Reshaping a nanobody against a Leucobacter DUF3892 protein

The nanobody covers a patch of the Leucobacter DUF3892 domain-containing protein where several strands, a helix and the start of the chain come together. Tryptophans and methionines make much of this surface oily, with polar and acidic groups among them. All structures here are generated by a model, and every effect on binding is predicted from those structures rather than measured.

Target sequence: MMSIEITHVRYGSTPKSEQTISQVQWRDTASNASGEMGKHALIVWLESQKGAAFVGDGAARSSVDVVQASPKYVRARGSAAGAATLTELPEF

Starting nanobody: EVQLVESGGGQVETGGSLRLSCQASGSTDKIFIYAWFRQRPGKEREFVATILYDGADPTYGSSVKGRFTISRDNAKSTVYLQMNSLKPEDTAVYYCYAFTPRKASWGQGTQVTVSS

The two are predicted to dock like this:
Amino acid sequence: MMSIEITHVRYGSTPKSEQTISQVQWRDTASNASGEMGKHALIVWLESQKGAAFVGDGAARSSVDVVQASPKYVRARGSAAGAATLTELPEF
Amino acid sequence: EVQLVESGGGQVETGGSLRLSCQASGSTDKIFIYAWFRQRPGKEREFVATILYDGADPTYGSSVKGRFTISRDNAKSTVYLQMNSLKPEDTAVYYCYAFTPRKASWGQGTQVTVSS
């Protein structure tokens, strides 16, 4: 199954938070190609396409999921202590 | 499986315009996103633009924003890259890319050469 790594975030407003992420940079782990997409596209990937996305590597790796809020946003959820989060990513 | 074929490459003078096409075939109803990448001489492939399968959310790399436009023709499973105000640094092989929940697919590439 295809998985994308989220490597960078862009915030569309203040304060900088999961809720205000507007765009992400992603990496195709199979081909190592990196691109950009907006929050809406990422939500479609996760919800409508049942696609996989993650942040971090190794033991810190966290799945990216949609938070069912109004409006919807995305959050990294990991099982390990110290799991990677989206707001720790560099901006682009 | 998805197959992608690029066309429309060629030689053009600085300041000129060119329109690339990418024809998708196979399991095209599964495509989530189309993208254009390019590989400049001696460089790694770099992101140019993306568009969602339904034509929403076009996104551009900083070096092309305002000059290039990605668009899509739903009826023909075709994606376009309109390239305006071309510069010598836009000289590259341009690749169409698409991905689905199963895998990503690449086209063979089309050469764009911008002469000064």

Residues are numbered sequentially along each chain, not by an antibody scheme. The binder's CDR3 lies against target Met2, Ile4, Trp26, Asp28, Trp45 and Gln49. CDR1 and CDR2 meet the target helix around Ala41 and the strand preceding it, which binder framework residues Phe37, Phe47 and Trp106 also cover. Each candidate carries swaps in the binder and is compared with the template, the best design so far.

1. Q: Binder Phe99 in CDR3 nestles among target Met2, Ile4, Trp26 and Trp45. What happens when F99Y adds a hydroxyl to its ring? A: Predicted affinity is far lower, and the starting design remains the template. No reliable pose emerges, but a plausible cause is the cost of burying a polar group among oily side chains.

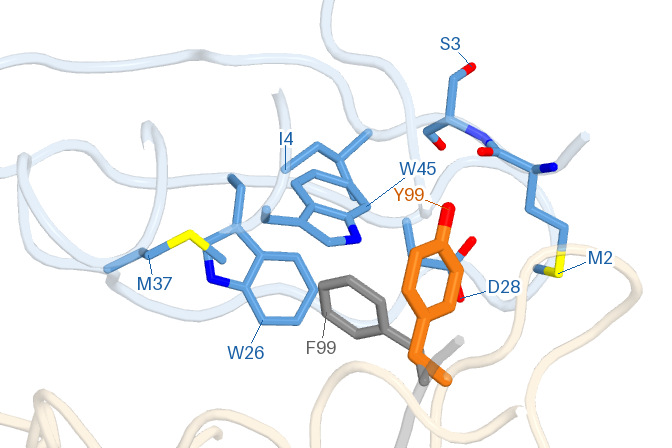
F99Y, with the old side chain in gray, the new one in orange, and target residues including Met2, Ile4, Trp26 and Trp45 in blue. Throughout, dashed lines are the polar contacts of just the one model drawn; the text follows the consensus of the predictions, so the two can differ.

2. Q: Binder Ala104, also in CDR3, rests on target Met2. How does A104I, a larger nonpolar side chain, fare? A: The modelled interface deteriorates sharply, and the swap is dropped. The binder cannot be placed with confidence, so we can only suspect that branched isoleucine needs more room than this spot offers.

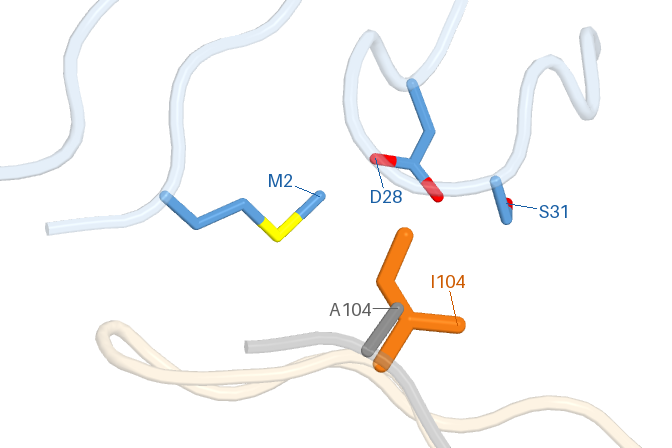
A104I beside target Met2, Asp28 and Ser31.

3. Q: Binder Tyr97 in CDR3 lies against target Trp26 and hydrogen-bonds to target Asp28. What does Y97L do? A: It gives much lower predicted affinity, so the template stands. The pose is uncertain. Leucine has neither a flat ring nor a hydroxyl, and losing either could be responsible.

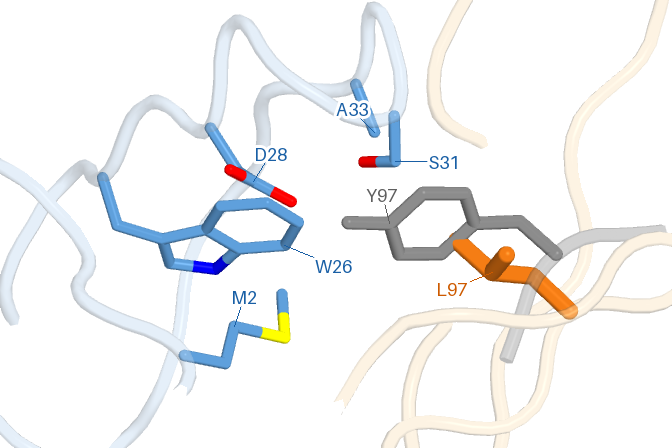
Y97L with target Trp26, Asp28 and their neighbours.

4. Q: In the binder's CDR3, Pro101 touches target Trp45 and Gln49 and shares a backbone hydrogen bond with target Met2, while Arg102 only grazes target Met1 and Met2. What follows from P101A/R102D? A: The modelled interface improves, and this candidate becomes the template. Binder Ala101 keeps the backbone bond and now leans on target Lys50, and binder Asp102 forms its own backbone bond to Met2. The loop may settle more easily along the start of the target chain, though the two swaps cannot be credited separately.

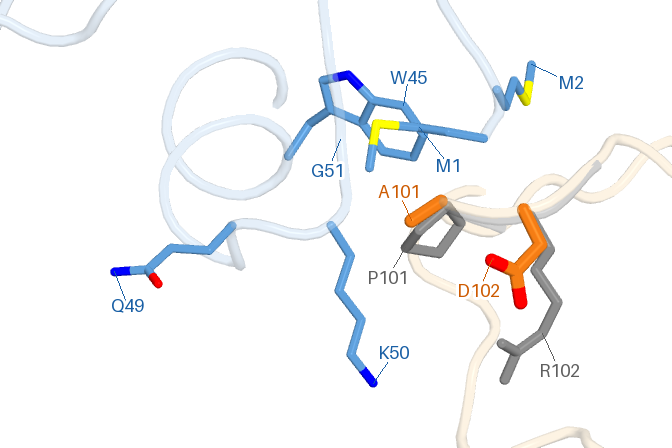
P101A/R102D near target Met1, Met2, Trp45, Gln49 and Lys50.

5. Q: Binder Asp57 in CDR2 sits against target His40. What comes of D57N, which keeps the shape and removes the charge? A: Predicted affinity is far lower, and aspartate stays. Asn57 touches target His40 and Ala41, but contacts shift elsewhere: binder Ile33 moves from target Met37 to Trp45, and binder Asp102 loses its backbone bond to target Met2. The negative charge may help position CDR2 beside the histidine.

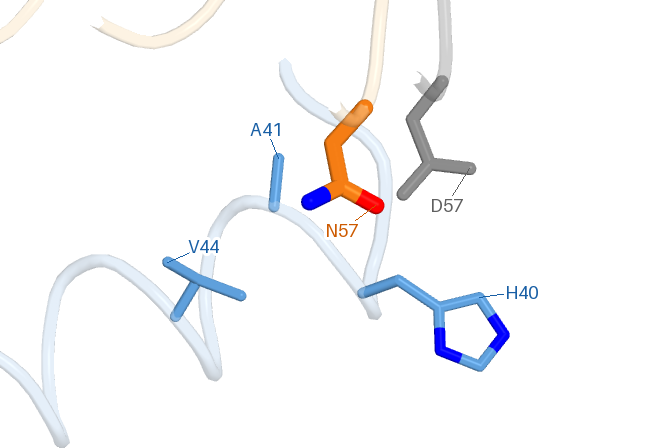
D57N next to target His40, Ala41 and Val44.

6. Q: Binder Ile33 in CDR1 contacts target Met37. How does the interface respond to an aromatic ring there, I33Y? A: The modelled interface deteriorates badly, leaving the template as it is. With no trustworthy pose to inspect, a reasonable guess is that long, rigid tyrosine fits poorly where compact isoleucine meets the strand.

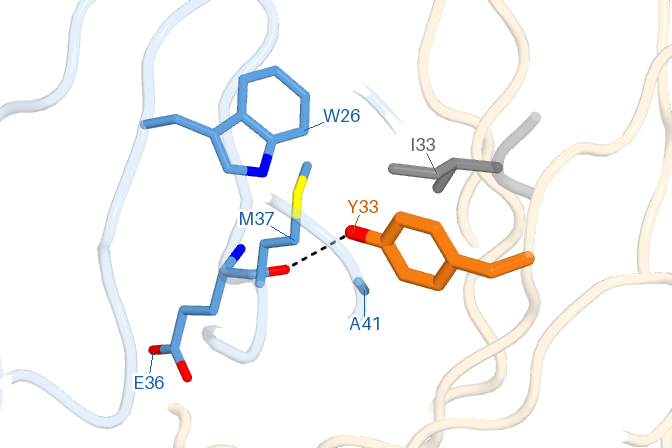
I33Y among target Trp26, Glu36, Met37 and Ala41.

7. Q: Binder Asp57 touches target His40, and binder Ala104 touches target Met2. What if D57S/A104H shrinks the first and enlarges the second? A: Predicted affinity ends up much lower, and neither swap is kept. The model finds no dependable arrangement. Lost charge at 57 and added bulk at 104 both echo earlier losses, so either or both could be at fault.

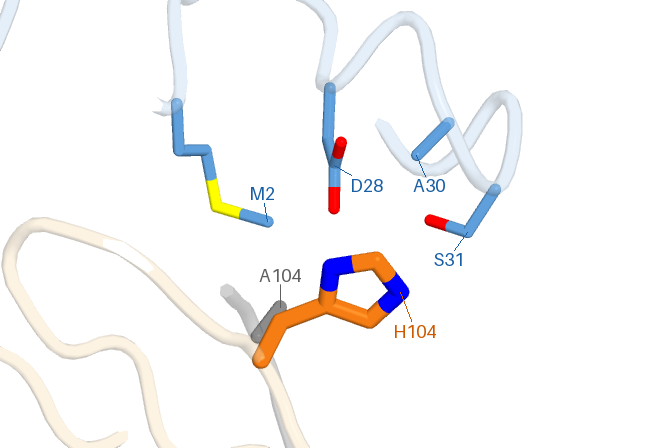
A104H with target Met2, Asp28, Ala30 and Ser31.

8. Q: With Ala101 and Asp102 in its CDR3, the template still sets Tyr97 against target Trp26 and Asp28. How does Y97L fare in this setting? A: Again the modelled interface deteriorates severely, and tyrosine is retained. The pose is once more unresolved, and the changes further along the loop apparently cannot replace what tyrosine supplies.

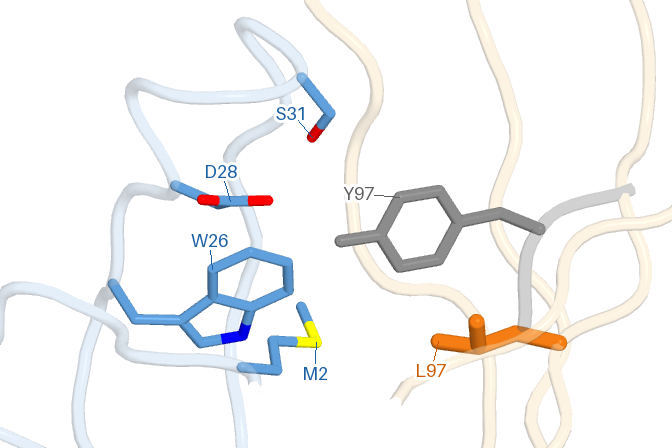
Y97L facing target Met2, Trp26, Asp28 and Ser31.

9. Q: Binder Phe99 currently reaches target Met2, Trp26 and Trp45. What is the effect of F99V, still nonpolar but smaller? A: Far lower predicted affinity rules this candidate out. Val99 touches only Met2, and binder Asp102 loses its backbone bond to that residue. Valine seems too short to reach the tryptophans, so oily character alone is probably not enough.

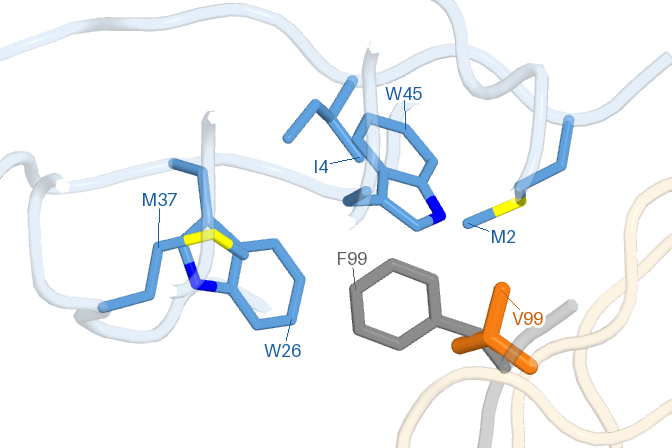
F99V amid target Met2, Ile4, Trp26, Met37 and Trp45.

10. Q: Binder Thr59 in CDR2 rests on target strand residues Glu36 and Met37. Where does an acidic side chain, T59D, lead? A: The modelled interface deteriorates greatly, so threonine stays. Asp59 hydrogen-bonds to target Gln23 and the backbone of target Gly38, but the old packing disappears, as does binder Asp102's bond to target Met2. Stripping water from a carboxylate near acidic Glu36 may cost more than the new bonds repay.

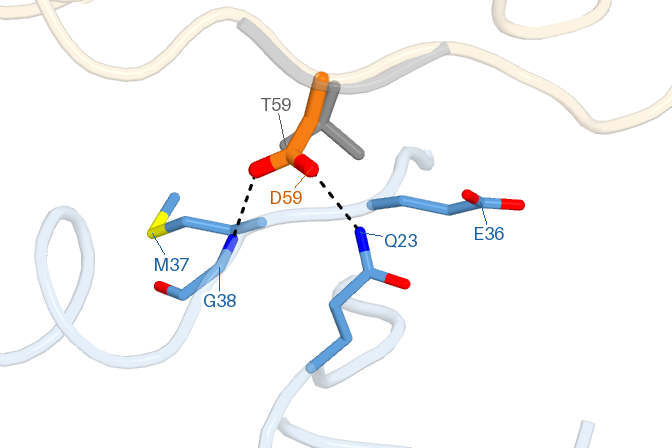
T59D alongside target Gln23, Glu36, Met37 and Gly38.

11. Q: Binder Ile33 leans on target Met37. What about I33T, which is similarly branched but smaller and polar? A: Predicted affinity is much lower, and the template is unchanged. No pose is firm enough to show why. Taken with the tyrosine result, this suggests that the position needs a nonpolar side chain of moderate size.

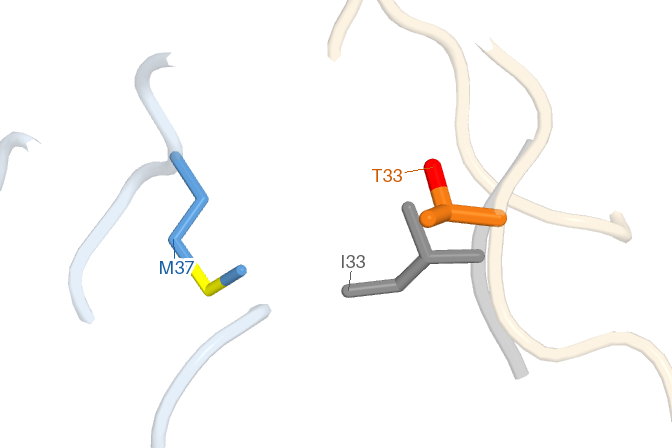
I33T beside target Met37.

12. Q: Binder Thr59 lies on target Glu36 and Met37. What happens when T59S removes its methyl group and keeps its hydroxyl? A: Predicted affinity is essentially unchanged, and the template keeps threonine. Ser59 gives up the packing and hydrogen-bonds to target Gln23, which looks like an even trade for a small, neutral residue.

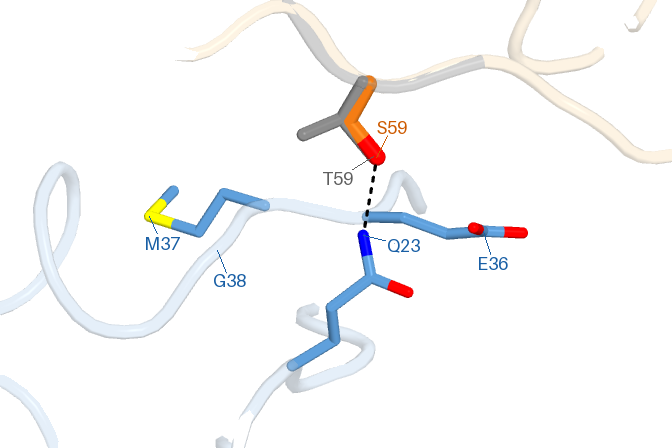
T59S near target Gln23, Glu36, Met37 and Gly38.

13. Q: Binder Ala101 touches target Lys50 and bonds through its backbone to target Met2. How does the bulkier A101V fare? A: Predicted affinity is higher, making this the new template. Val101 keeps the backbone bond and reaches target Trp45 and Gln49, as the original proline did. A few contacts lapse elsewhere, including binder Ile33 on target Met37 and binder Leu52 on target Val44. Valine probably covers the helix better than alanine does, without proline's constraint on the backbone.

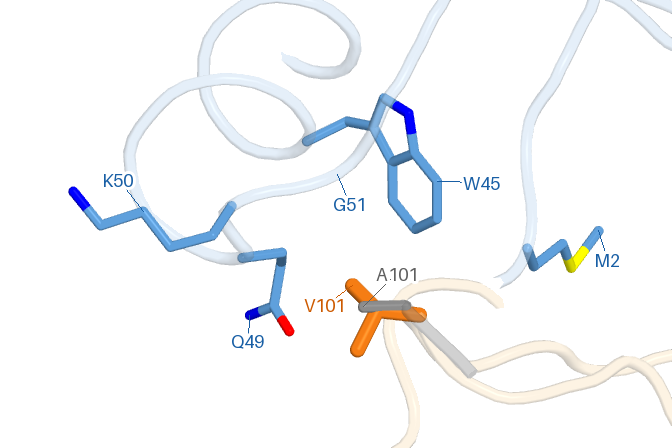
A101V with target Met2, Trp45, Gln49 and Lys50.

14. Q: Binder Ala104 meets only target Met2. What does a long, positively charged side chain, A104R, bring? A: The modelled interface deteriorates steeply, and alanine remains. Arg104 touches target Met2 and Ser31 and forms a salt bridge with target Asp28. However, binder Tyr97 comes off target Trp26 and binder Phe99 comes off target Ile4, so accommodating arginine seems to disturb more valuable packing.

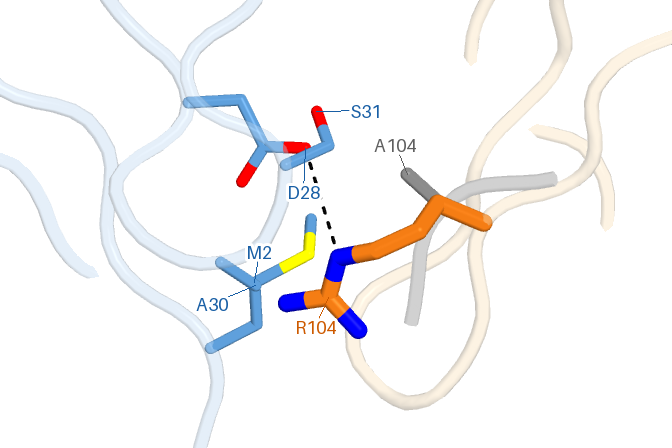
A104R next to target Met2, Asp28, Ala30 and Ser31.

15. Q: Binder Asp57 touches and hydrogen-bonds to target His40, while binder Thr59 covers target Glu36 and Met37. What results from D57V/T59K? A: Predicted affinity is far lower, and both swaps are discarded. Val57 finds no lasting partner, Lys59 merely brushes target Gly38, and binder Phe47 loses target Gly35. This part of CDR2 appears to lose its hold, though each swap's share is unknown.

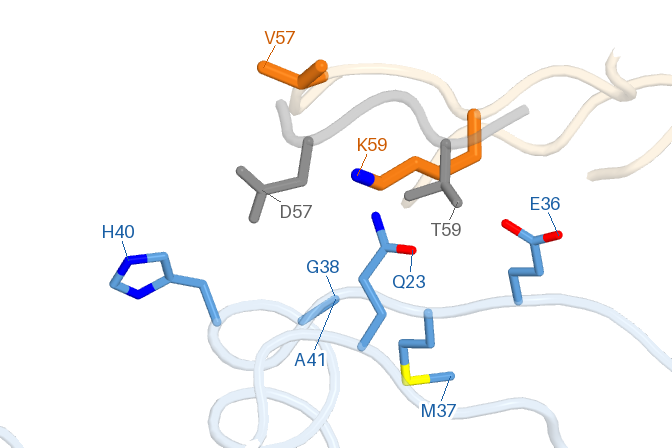
D57V/T59K with target residues including Glu36, Met37, Gly38 and His40.

16. Q: Binder Tyr97 offers its ring to target Trp26 and a hydrogen bond to target Asp28. What if Y97F removes just the hydroxyl? A: The modelled interface deteriorates sharply, so tyrosine stays. Phe97 contacts target Trp26 and Ala33, but the Asp28 bond is gone, and binder Phe99 loses Trp26. The hydroxyl likely holds this part of CDR3 in register, which would also fit the leucine results.

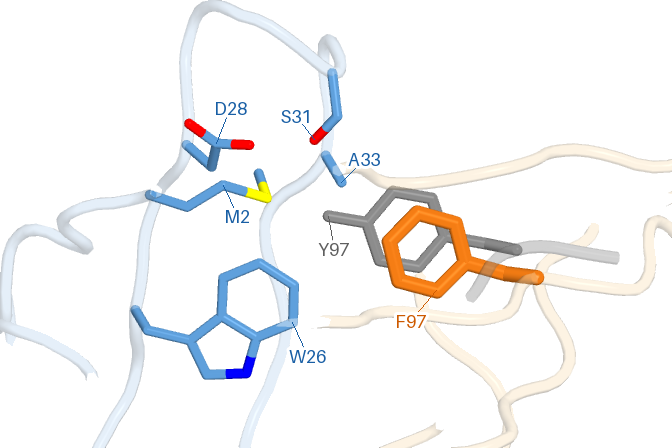
Y97F among target Trp26, Asp28, Ala33 and nearby residues.

17. Q: Binder Thr59 still sits on target Glu36 and Met37. How does a neutral amide, T59N, compare? A: Predicted affinity is lower, and the swap is not adopted. Asn59 keeps Met37 and hydrogen-bonds to target Gln23, but leaves Glu36. Aspartate, serine and asparagine all reach Gln23 without a gain, suggesting that a small hydroxyl-bearing side chain matters more here than that bond.

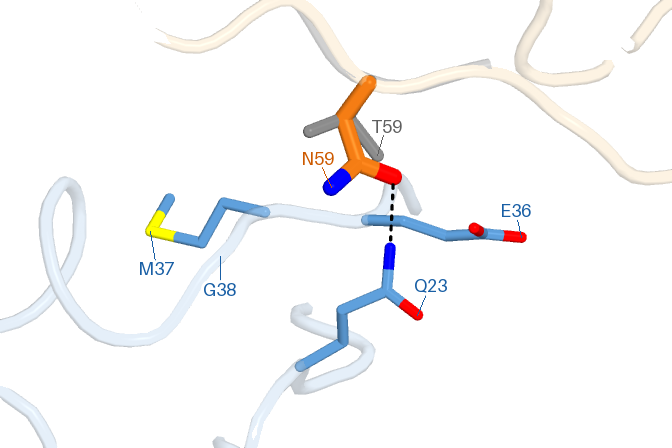
T59N beside target Gln23, Glu36, Met37 and Gly38.

18. Q: Binder Phe99 contacts target Met2, Ile4, Trp26 and Trp45. What comes of F99M, which trades the ring for a flexible chain? A: The modelled interface improves, and the swap joins the template. Met99 keeps the same partners, and binder Phe37 gains contact with target Gly35. The contacts alone do little to explain the gain. Methionine may mould itself to the pocket, with the reach that valine lacks and without tyrosine's polar tip.

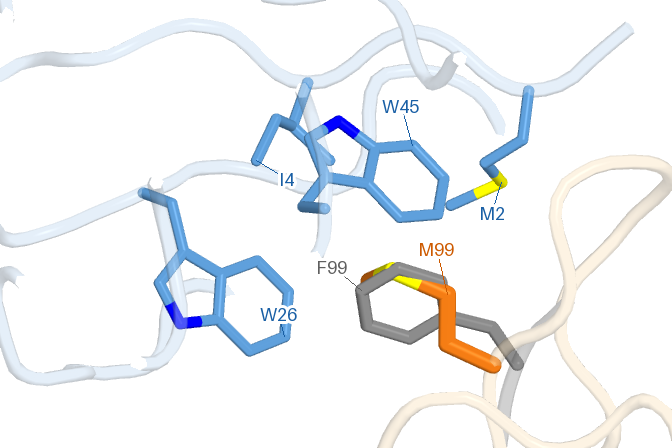
F99M amid target Met2, Ile4, Trp26 and Trp45.

The best design overall is candidate 18, which carries F99M/P101V/R102D relative to the start. Its predicted affinity is far higher than the starting nanobody's, and its interface is modelled with confidence.

Final nanobody: EVQLVESGGGQVETGGSLRLSCQASGSTDKIFIYAWFRQRPGKEREFVATILYDGADPTYGSSVKGRFTISRDNAKSTVYLQMNSLKPEDTAVYYCYAMTVDKASWGQGTQVTVSS

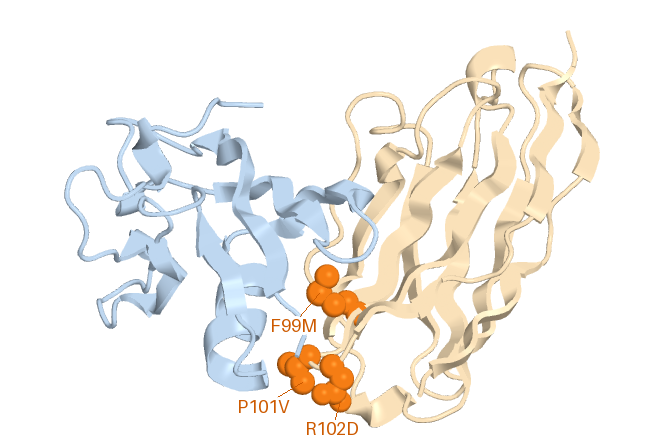
The final complex, with the target in pale blue, the binder in pale orange and the side chains of F99M/P101V/R102D as orange spheres.

What does this target want from a binder? The predictions favor a CDR3 that fits closely against the oily patch formed by target Met2, Ile4, Trp26 and Trp45. That means a long nonpolar side chain at binder position 99, with methionine the best of those tried, and valine at 101, covering target Trp45 and Gln49 while its backbone pairs with Met2. Binder position 97 needs tyrosine, with a ring for target Trp26 and a hydroxyl for target Asp28, and 104 is best left as small as alanine. Binder Asp102 is carried along, but it is never tested alone and has no steady contact in the final model.

Elsewhere on the binder, the predictions favor isoleucine at 33, aspartate at 57 beside target His40, and threonine or serine at 59. They disfavor a short or polar residue at 99, bulk at 104, a ring or hydroxyl at 33, loss of the charge at 57 and an acid at 59. In these models, a new hydrogen bond or salt bridge does not by itself improve a design when it displaces existing packing.